Designing a nanobody against a Christensenella HNH domain-containing protein

The chemical problem at this site is that greasy and charged groups lie side by side. Helices and loops of the target, an HNH domain-containing protein from Christensenella, mix aromatic rings, prolines and leucines with acidic side chains and an arginine. A binder has to cover nonpolar surface without stranding a charge away from water or a partner.

Target sequence: MKKASTKACEISPEVKRAVAERDGGICVVCGRNVGLPEGHYVPRSKLGMGIPENIVCICRECHEKQHARGCGELVRRRMKEYLEEKYPGFPDEDRVYHKYPEELRL

Starting nanobody: QVQLQESGGGLVEAGGSLRLSCLGSGLTYRLSEMGWFRQAPGKEREFVASIFRYGGGTNYADSVKGRFTISRDNAKNTVYLQMSSLKPEDTAVYYCAGLTYRGELVWGQGTQVTVSS

Predicted starting complex, target first:
């Protein structure tokens, strides 16, 4: 049985399809036509959720650079700018998994 | 801003079926969960059903389990409540509700469902 945080951070097939359609299979960082809908802007290691508001199409090279010292900041900045354009006013803290108390559920 | 608009309410005979729709507009991506509540005259508003926008599944009040089905179409920003085997006790104003990732509630205006015997 998976933890709730692990499940929340995984990218479901539904989300992958939605992101691929949104981004046209293009890496949002470099513009090459080899982007896969697997790029967490807020990374899984920081509990970034697998929702379209946190996921972009990204190529392997840019994805690997995302966490590298120096160039990673540019990659993350481009991902954030892209997501802000698509989802204006969606704050970074809402991209992170939080354990909700029951009173914060419908 | 998120706005919710219900539709599909009306008059139906007992044992019948009705499908409610809730259309979201505006910043709908801020909602993590959407659902339905209902309020009969003289009673408190009560939970009916809910569904997460992504990954979290569904939940139902015991009184409607097996008779009502909630579903979603994220491309249309719409949540549905399929109601079957309706009883006079299901008569109420049905409200669509949305919950943001921050725990903020958004309500629709309500749609009347009346089940006659």

Residues are numbered sequentially along each chain, without an antibody numbering scheme. All structures are models, and every verdict on binding is computed, not measured. Each mutant is built on and compared with the current lead, the best design so far, and substitutions are always in the binder.

What do Y29L and S50W do together? In CDR1, Tyr29 lies against target Glu53, Tyr87 and Phe90 and hydrogen-bonds to the Pro88 backbone. In CDR2, Ser50 touches target Leu106.

Prediction: Computed binding falls sharply, and no reliable complex emerges. Leucine lacks tyrosine's ring and hydroxyl, while tryptophan may crowd a space suited to serine. Either could be responsible.

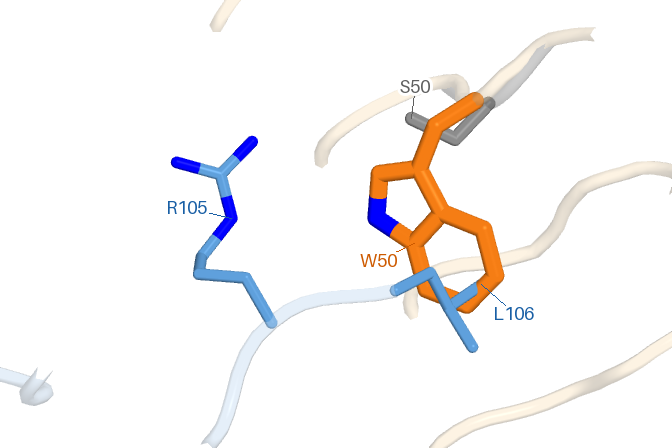
S50W laid onto the earlier design's pose near target Arg105 and Leu106, with the old side chain gray, the new one orange and target residues blue. Throughout, dashed lines are the polar contacts of just the one model drawn; only those that persist from model to model count as bonds in the text.

How does Y29S with R30P fare? Tyr29 holds the same contacts, and its neighbor Arg30 only grazes target Gly89, Phe90, Pro91 and Asp94.

Prediction: The pair is expected to hurt, and the binder's placement becomes uncertain. Serine cannot cover the surface that a ring does, and proline may distort CDR1.

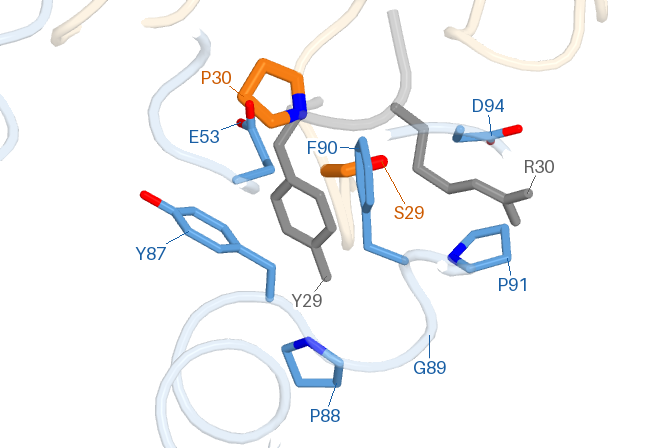
Y29S and R30P laid onto the earlier design's pose, near target Glu53, Tyr87, Phe90 and Asp94.

What happens with F52M alone? Phe52 in CDR2 rests against target Arg105.

Prediction: Predicted binding is improved, and this mutant becomes the current lead. Met52 touches the same arginine. Its flexible chain may fit a little differently, but the contacts do not explain the gain.

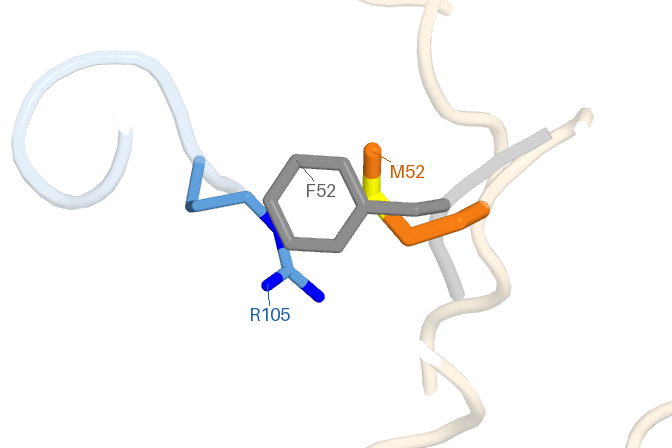
F52M beside target Arg105.

What is the effect of E33D? Glu33 in CDR1 forms a salt bridge with target Arg105, hydrogen-bonds to the Leu106 backbone and touches both residues.

Prediction: Computed binding goes down. Asp33 keeps only its packing against Leu106, and binder Met52 loses Arg105, although a few contacts form elsewhere. One carbon shorter, the acid probably brings its charge to the interface without reaching a partner.

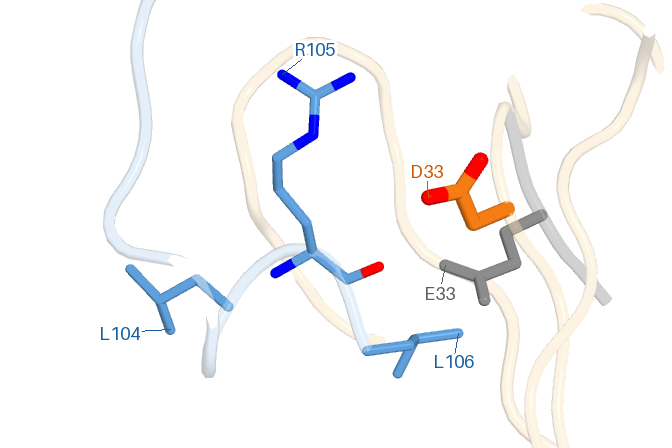
E33D with target Leu104, Arg105 and Leu106.

How do S32T and G55S affect the design? Ser32 in CDR1 has no persistent target contact, and Gly55 in CDR2 just brushes target Glu14.

Prediction: This mutant is predicted to bind worse. Neither new residue engages the target steadily, while binder Tyr29 loses packing on target Pro88 and binder Tyr54 on target Glu14. Altered loop shape is a plausible cause, since glycine allows backbone angles that serine resists.

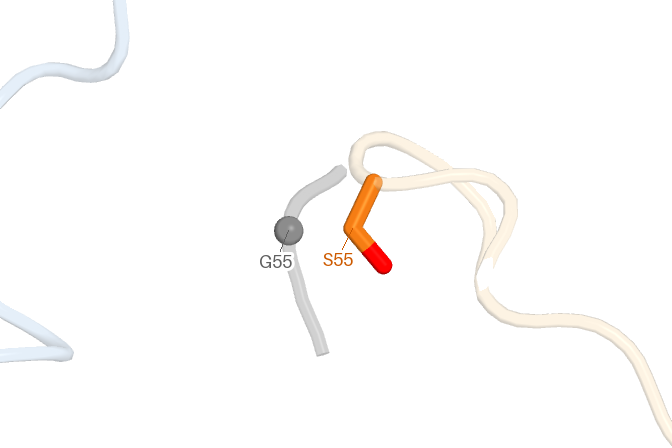
G55S, with no target residue close enough to be drawn.

What follows from M52F with L99W? Met52 touches target Arg105, and Leu99 in CDR3 lies against target Leu104, Arg105 and Leu106.

Prediction: Computed binding goes up, and both substitutions enter the current lead. Phe52 touches Arg105, Trp99 covers Leu104 and Arg105, and framework Phe47 also reaches Arg105. Binder Glu33 and Ser50 let go of Leu106. Since phenylalanine alone ranked below methionine, the broad tryptophan ring probably supplies the gain.

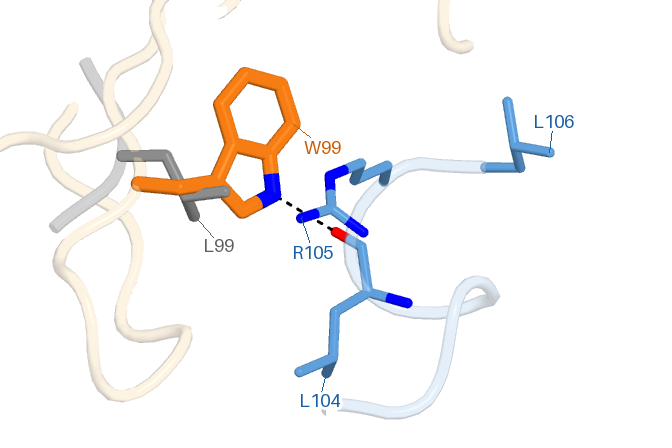
L99W with target Leu104, Arg105 and Leu106.

What does Y54G do? Tyr54 in CDR2 sits against target Glu14, Val15 and Pro52.

Prediction: Predicted binding is greatly reduced, and the model finds no dependable pose. Glycine removes the whole side chain, which suggests that covering this valine and proline helps anchor the binder.

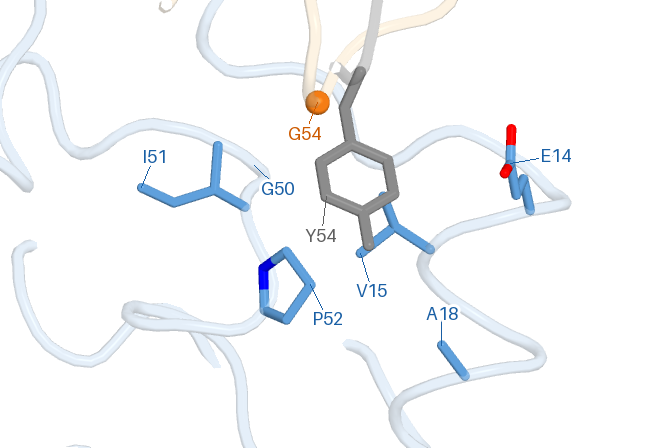
Y54G near target Glu14, Val15 and Pro52.

How does R30M with Y54Q compare? In the current lead, Arg30 touches target Pro91 and forms a salt bridge with Asp94. Tyr54 covers target Glu14, Val15 and Pro52.

Prediction: The mutant is expected to bind far worse, and its pose is unresolved. Methionine cannot pair with an acid, and polar glutamine is probably a poor stand-in for a ring. Their shares of the loss are unknown.

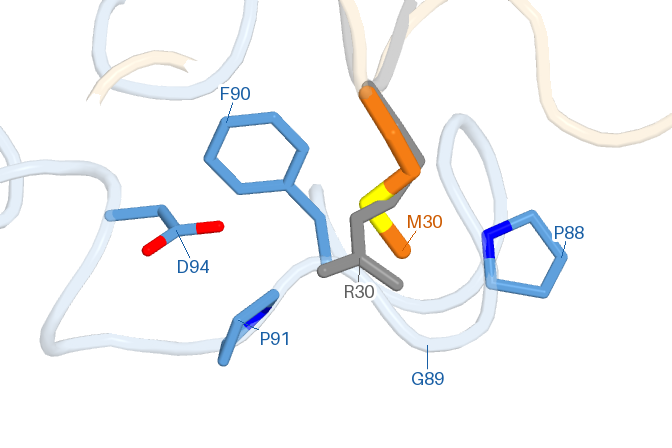
R30M near target Pro91 and Asp94.

What about F52M with Y101H? Phe52 contacts target Arg105, while Tyr101 in CDR3 nestles among target Met49, Ile51, Phe90 and Asp94.

Prediction: Computed binding drops steeply, leaving no trustworthy pose. Histidine is smaller and more polar than tyrosine and may suit this mostly greasy patch badly. It is the likelier cause, since Met52 was favorable earlier, though that was before Trp99 arrived.

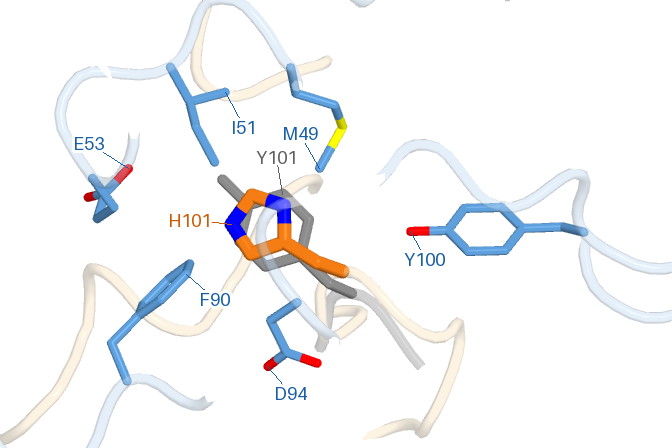
Y101H near target Met49, Ile51, Phe90 and Asp94.

What comes of F52A and R102K? Phe52 leans on target Arg105, and Arg102 in CDR3 forms a salt bridge with target Glu93.

Prediction: Predicted binding is reduced. Lys102 pairs with both Glu93 and Asp94, but Ala52 has no steady contact, and binder Phe47 loses Arg105. With the positive charge preserved, lost bulk at position 52 is the more plausible explanation.

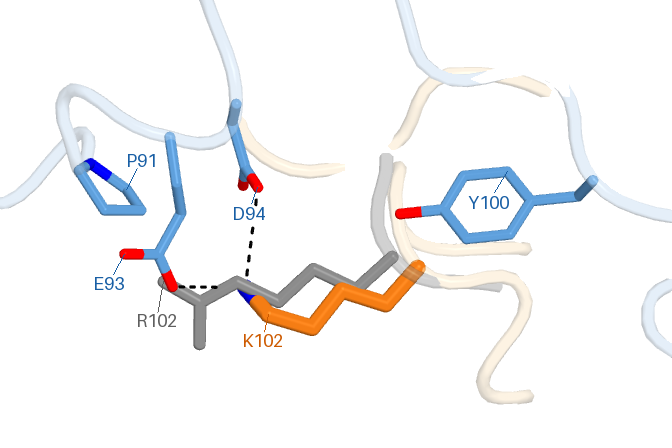
R102K near target Glu93 and Asp94.

How do R53I and R102I change things? Binder Arg53, in CDR2, forms a salt bridge with target Glu53, and binder Arg102 forms one with target Glu93.

Prediction: The substitutions are expected to hurt badly, and the binder cannot be placed with confidence. Isoleucine offers neither acid a partner, so lost charge pairing is a reasonable inference, though the two positions cannot be separated.

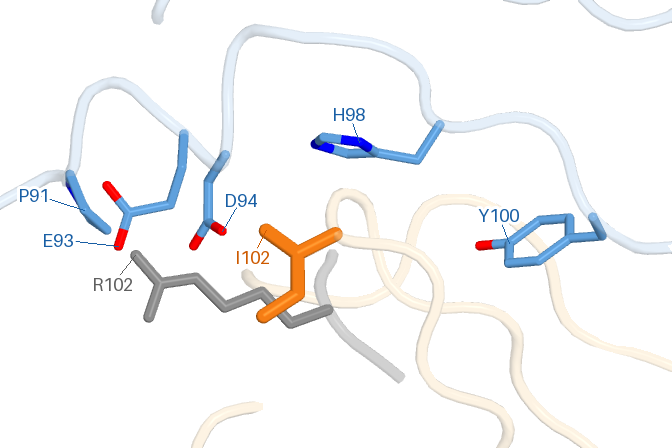
R102I near target Glu93, Asp94 and His98.

What is the result of R53S with G103I? Arg53 pairs with target Glu53, and Gly103 in CDR3 makes only glancing contact with target Tyr100 and Leu104.

Prediction: Computed binding goes far down, with no well-defined complex. Serine gives up the charge, and branched isoleucine may crowd the target or strain the loop. Either change could account for this.

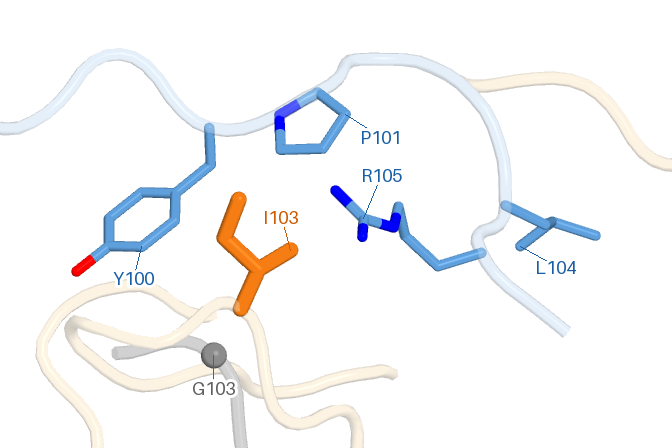
G103I near target Tyr100 and Leu104.

How does Y29I with Y54E fare? Tyr29 lies on target Glu53, Tyr87, Pro88 and Phe90 and hydrogen-bonds to the Pro88 backbone. Tyr54 meets target Glu14, Val15 and Pro52.

Prediction: Predicted binding is much reduced, and the pose is uncertain. Two aromatic contacts go at once, and the new glutamate may also be repelled by target Glu14.

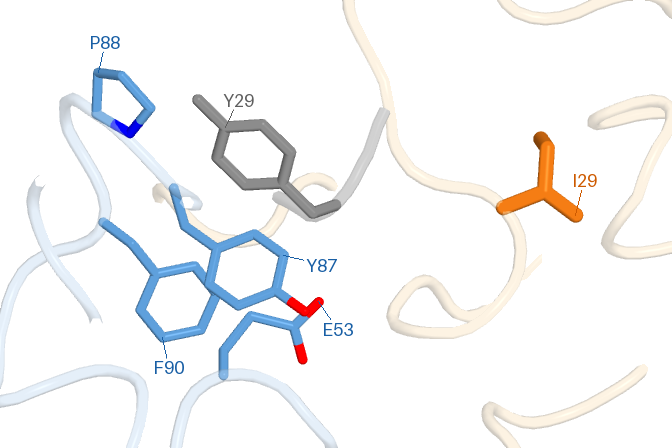
Y29I laid onto the earlier design's pose, near target Glu53, Tyr87, Pro88 and Phe90.

What do F52S and Y54F do? Phe52 touches target Arg105, and Tyr54 rests on target Glu14, Val15 and Pro52.

Prediction: The mutant is predicted to bind worse. Phe54 keeps all three contacts, so the ring seems sufficient for that packing. Ser52, like alanine before it, makes no lasting contact and is the likelier source of the loss.

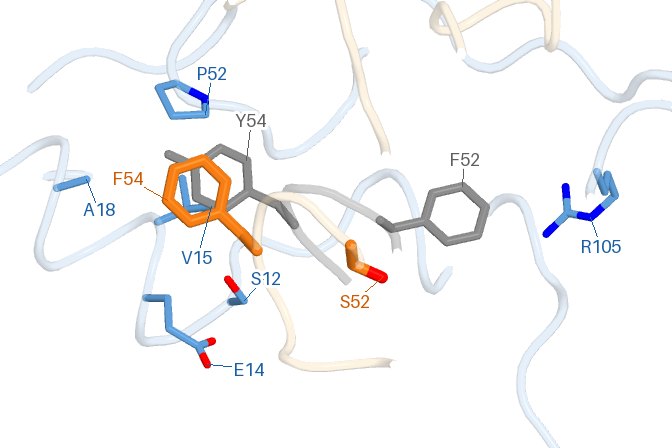
Y54F and F52S with target Glu14, Val15, Pro52 and Arg105.

What happens with E33A and G57S? Glu33 forms a salt bridge with target Arg105, while Gly57 in CDR2 has no regular target contact.

Prediction: Predicted binding is greatly improved, making this the current lead. The pose shifts, with Ala33 against target Leu104 and Ser57 against Leu106. Binder Phe47 and Trp99 leave Arg105. Phe47 now meets target Glu103, Ser50 hydrogen-bonds to that residue's backbone, and Phe52 reaches target Tyr100. Removing the acid, which aspartate retained, may let the target's C-terminal tail settle against a less polar surface, but neither substitution is tested alone.

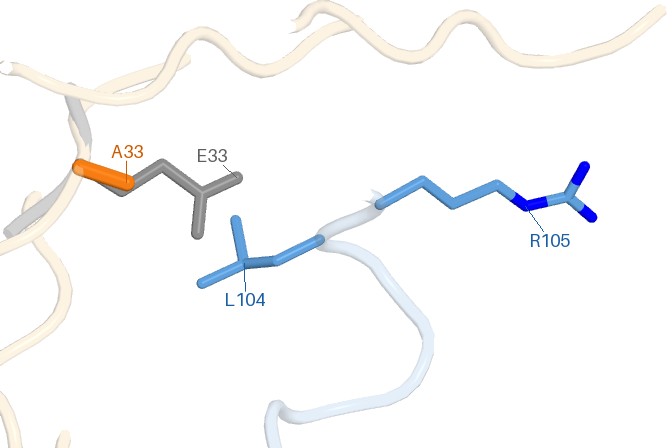
E33A with target Leu104 and Arg105.

What is the effect of F52A with W99L? Phe52 now touches target Tyr100, Leu104, Arg105 and Leu106, and Trp99 lies against target Pro101, Glu103 and Leu104.

Prediction: Computed binding falls a long way. Ala52 loses steady contact, and Leu99 touches Leu104 and Leu106. Binder Ala33, Ser50 and Ser57 lose their holds on the tail, which new CDR3 backbone hydrogen bonds to target Tyr100 do not offset. The two large side chains probably support the tail together.

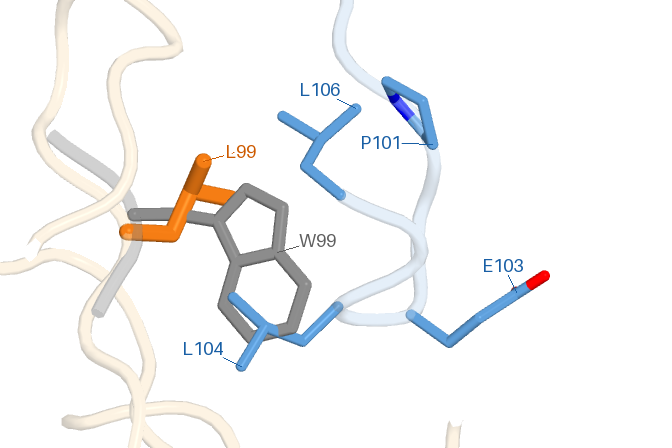
W99L with target Pro101, Glu103, Leu104 and Leu106.

The best design overall is the lead made by E33A and G57S, which also carries L99W and has its original Phe52 back. It is predicted to bind far better than the start, and its interface is modelled with confidence.

Final nanobody: QVQLQESGGGLVEAGGSLRLSCLGSGLTYRLSAMGWFRQAPGKEREFVASIFRYGGSTNYADSVKGRFTISRDNAKNTVYLQMSSLKPEDTAVYYCAGWTYRGELVWGQGTQVTVSS

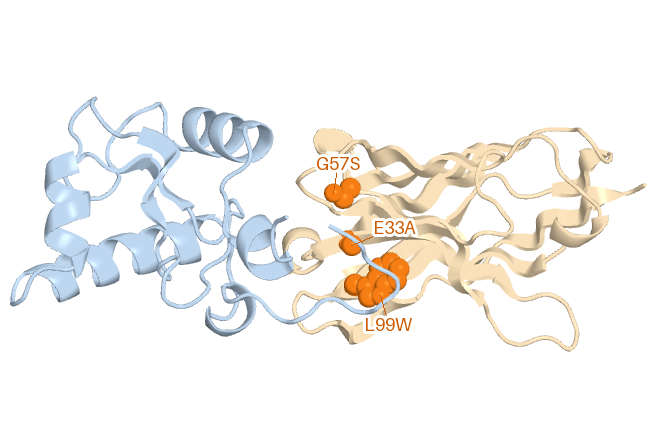
The whole final complex, with the target pale blue, the binder pale orange and side chains that differ from the start as orange spheres.

The predictions favor aromatic side chains on three target patches: binder Tyr29 on Tyr87, Pro88 and Phe90, binder Tyr54 on Val15 and Pro52, and binder Tyr101 on Met49, Ile51 and Phe90. Only position 54 is tested alone. For the target's tail, from Tyr100 to Leu106, they favor bulky Phe52 and Trp99 together with small, uncharged Ala33 and Ser57, while binder Ser50 and Asn59 hydrogen-bond to the target's Glu103 backbone.

Positive charge suits the surrounding acids, with binder Arg30 paired to target Asp94 and framework Arg72 to target Glu14. Binder Arg53 and Arg102 seem worth keeping, though the evidence comes from double mutants and neither retains a salt bridge in the final model. The predictions argue against losing the anchoring rings, putting a small residue at 52 or placing aspartate at 33, and more tentatively against replacing Gly55 or Gly103.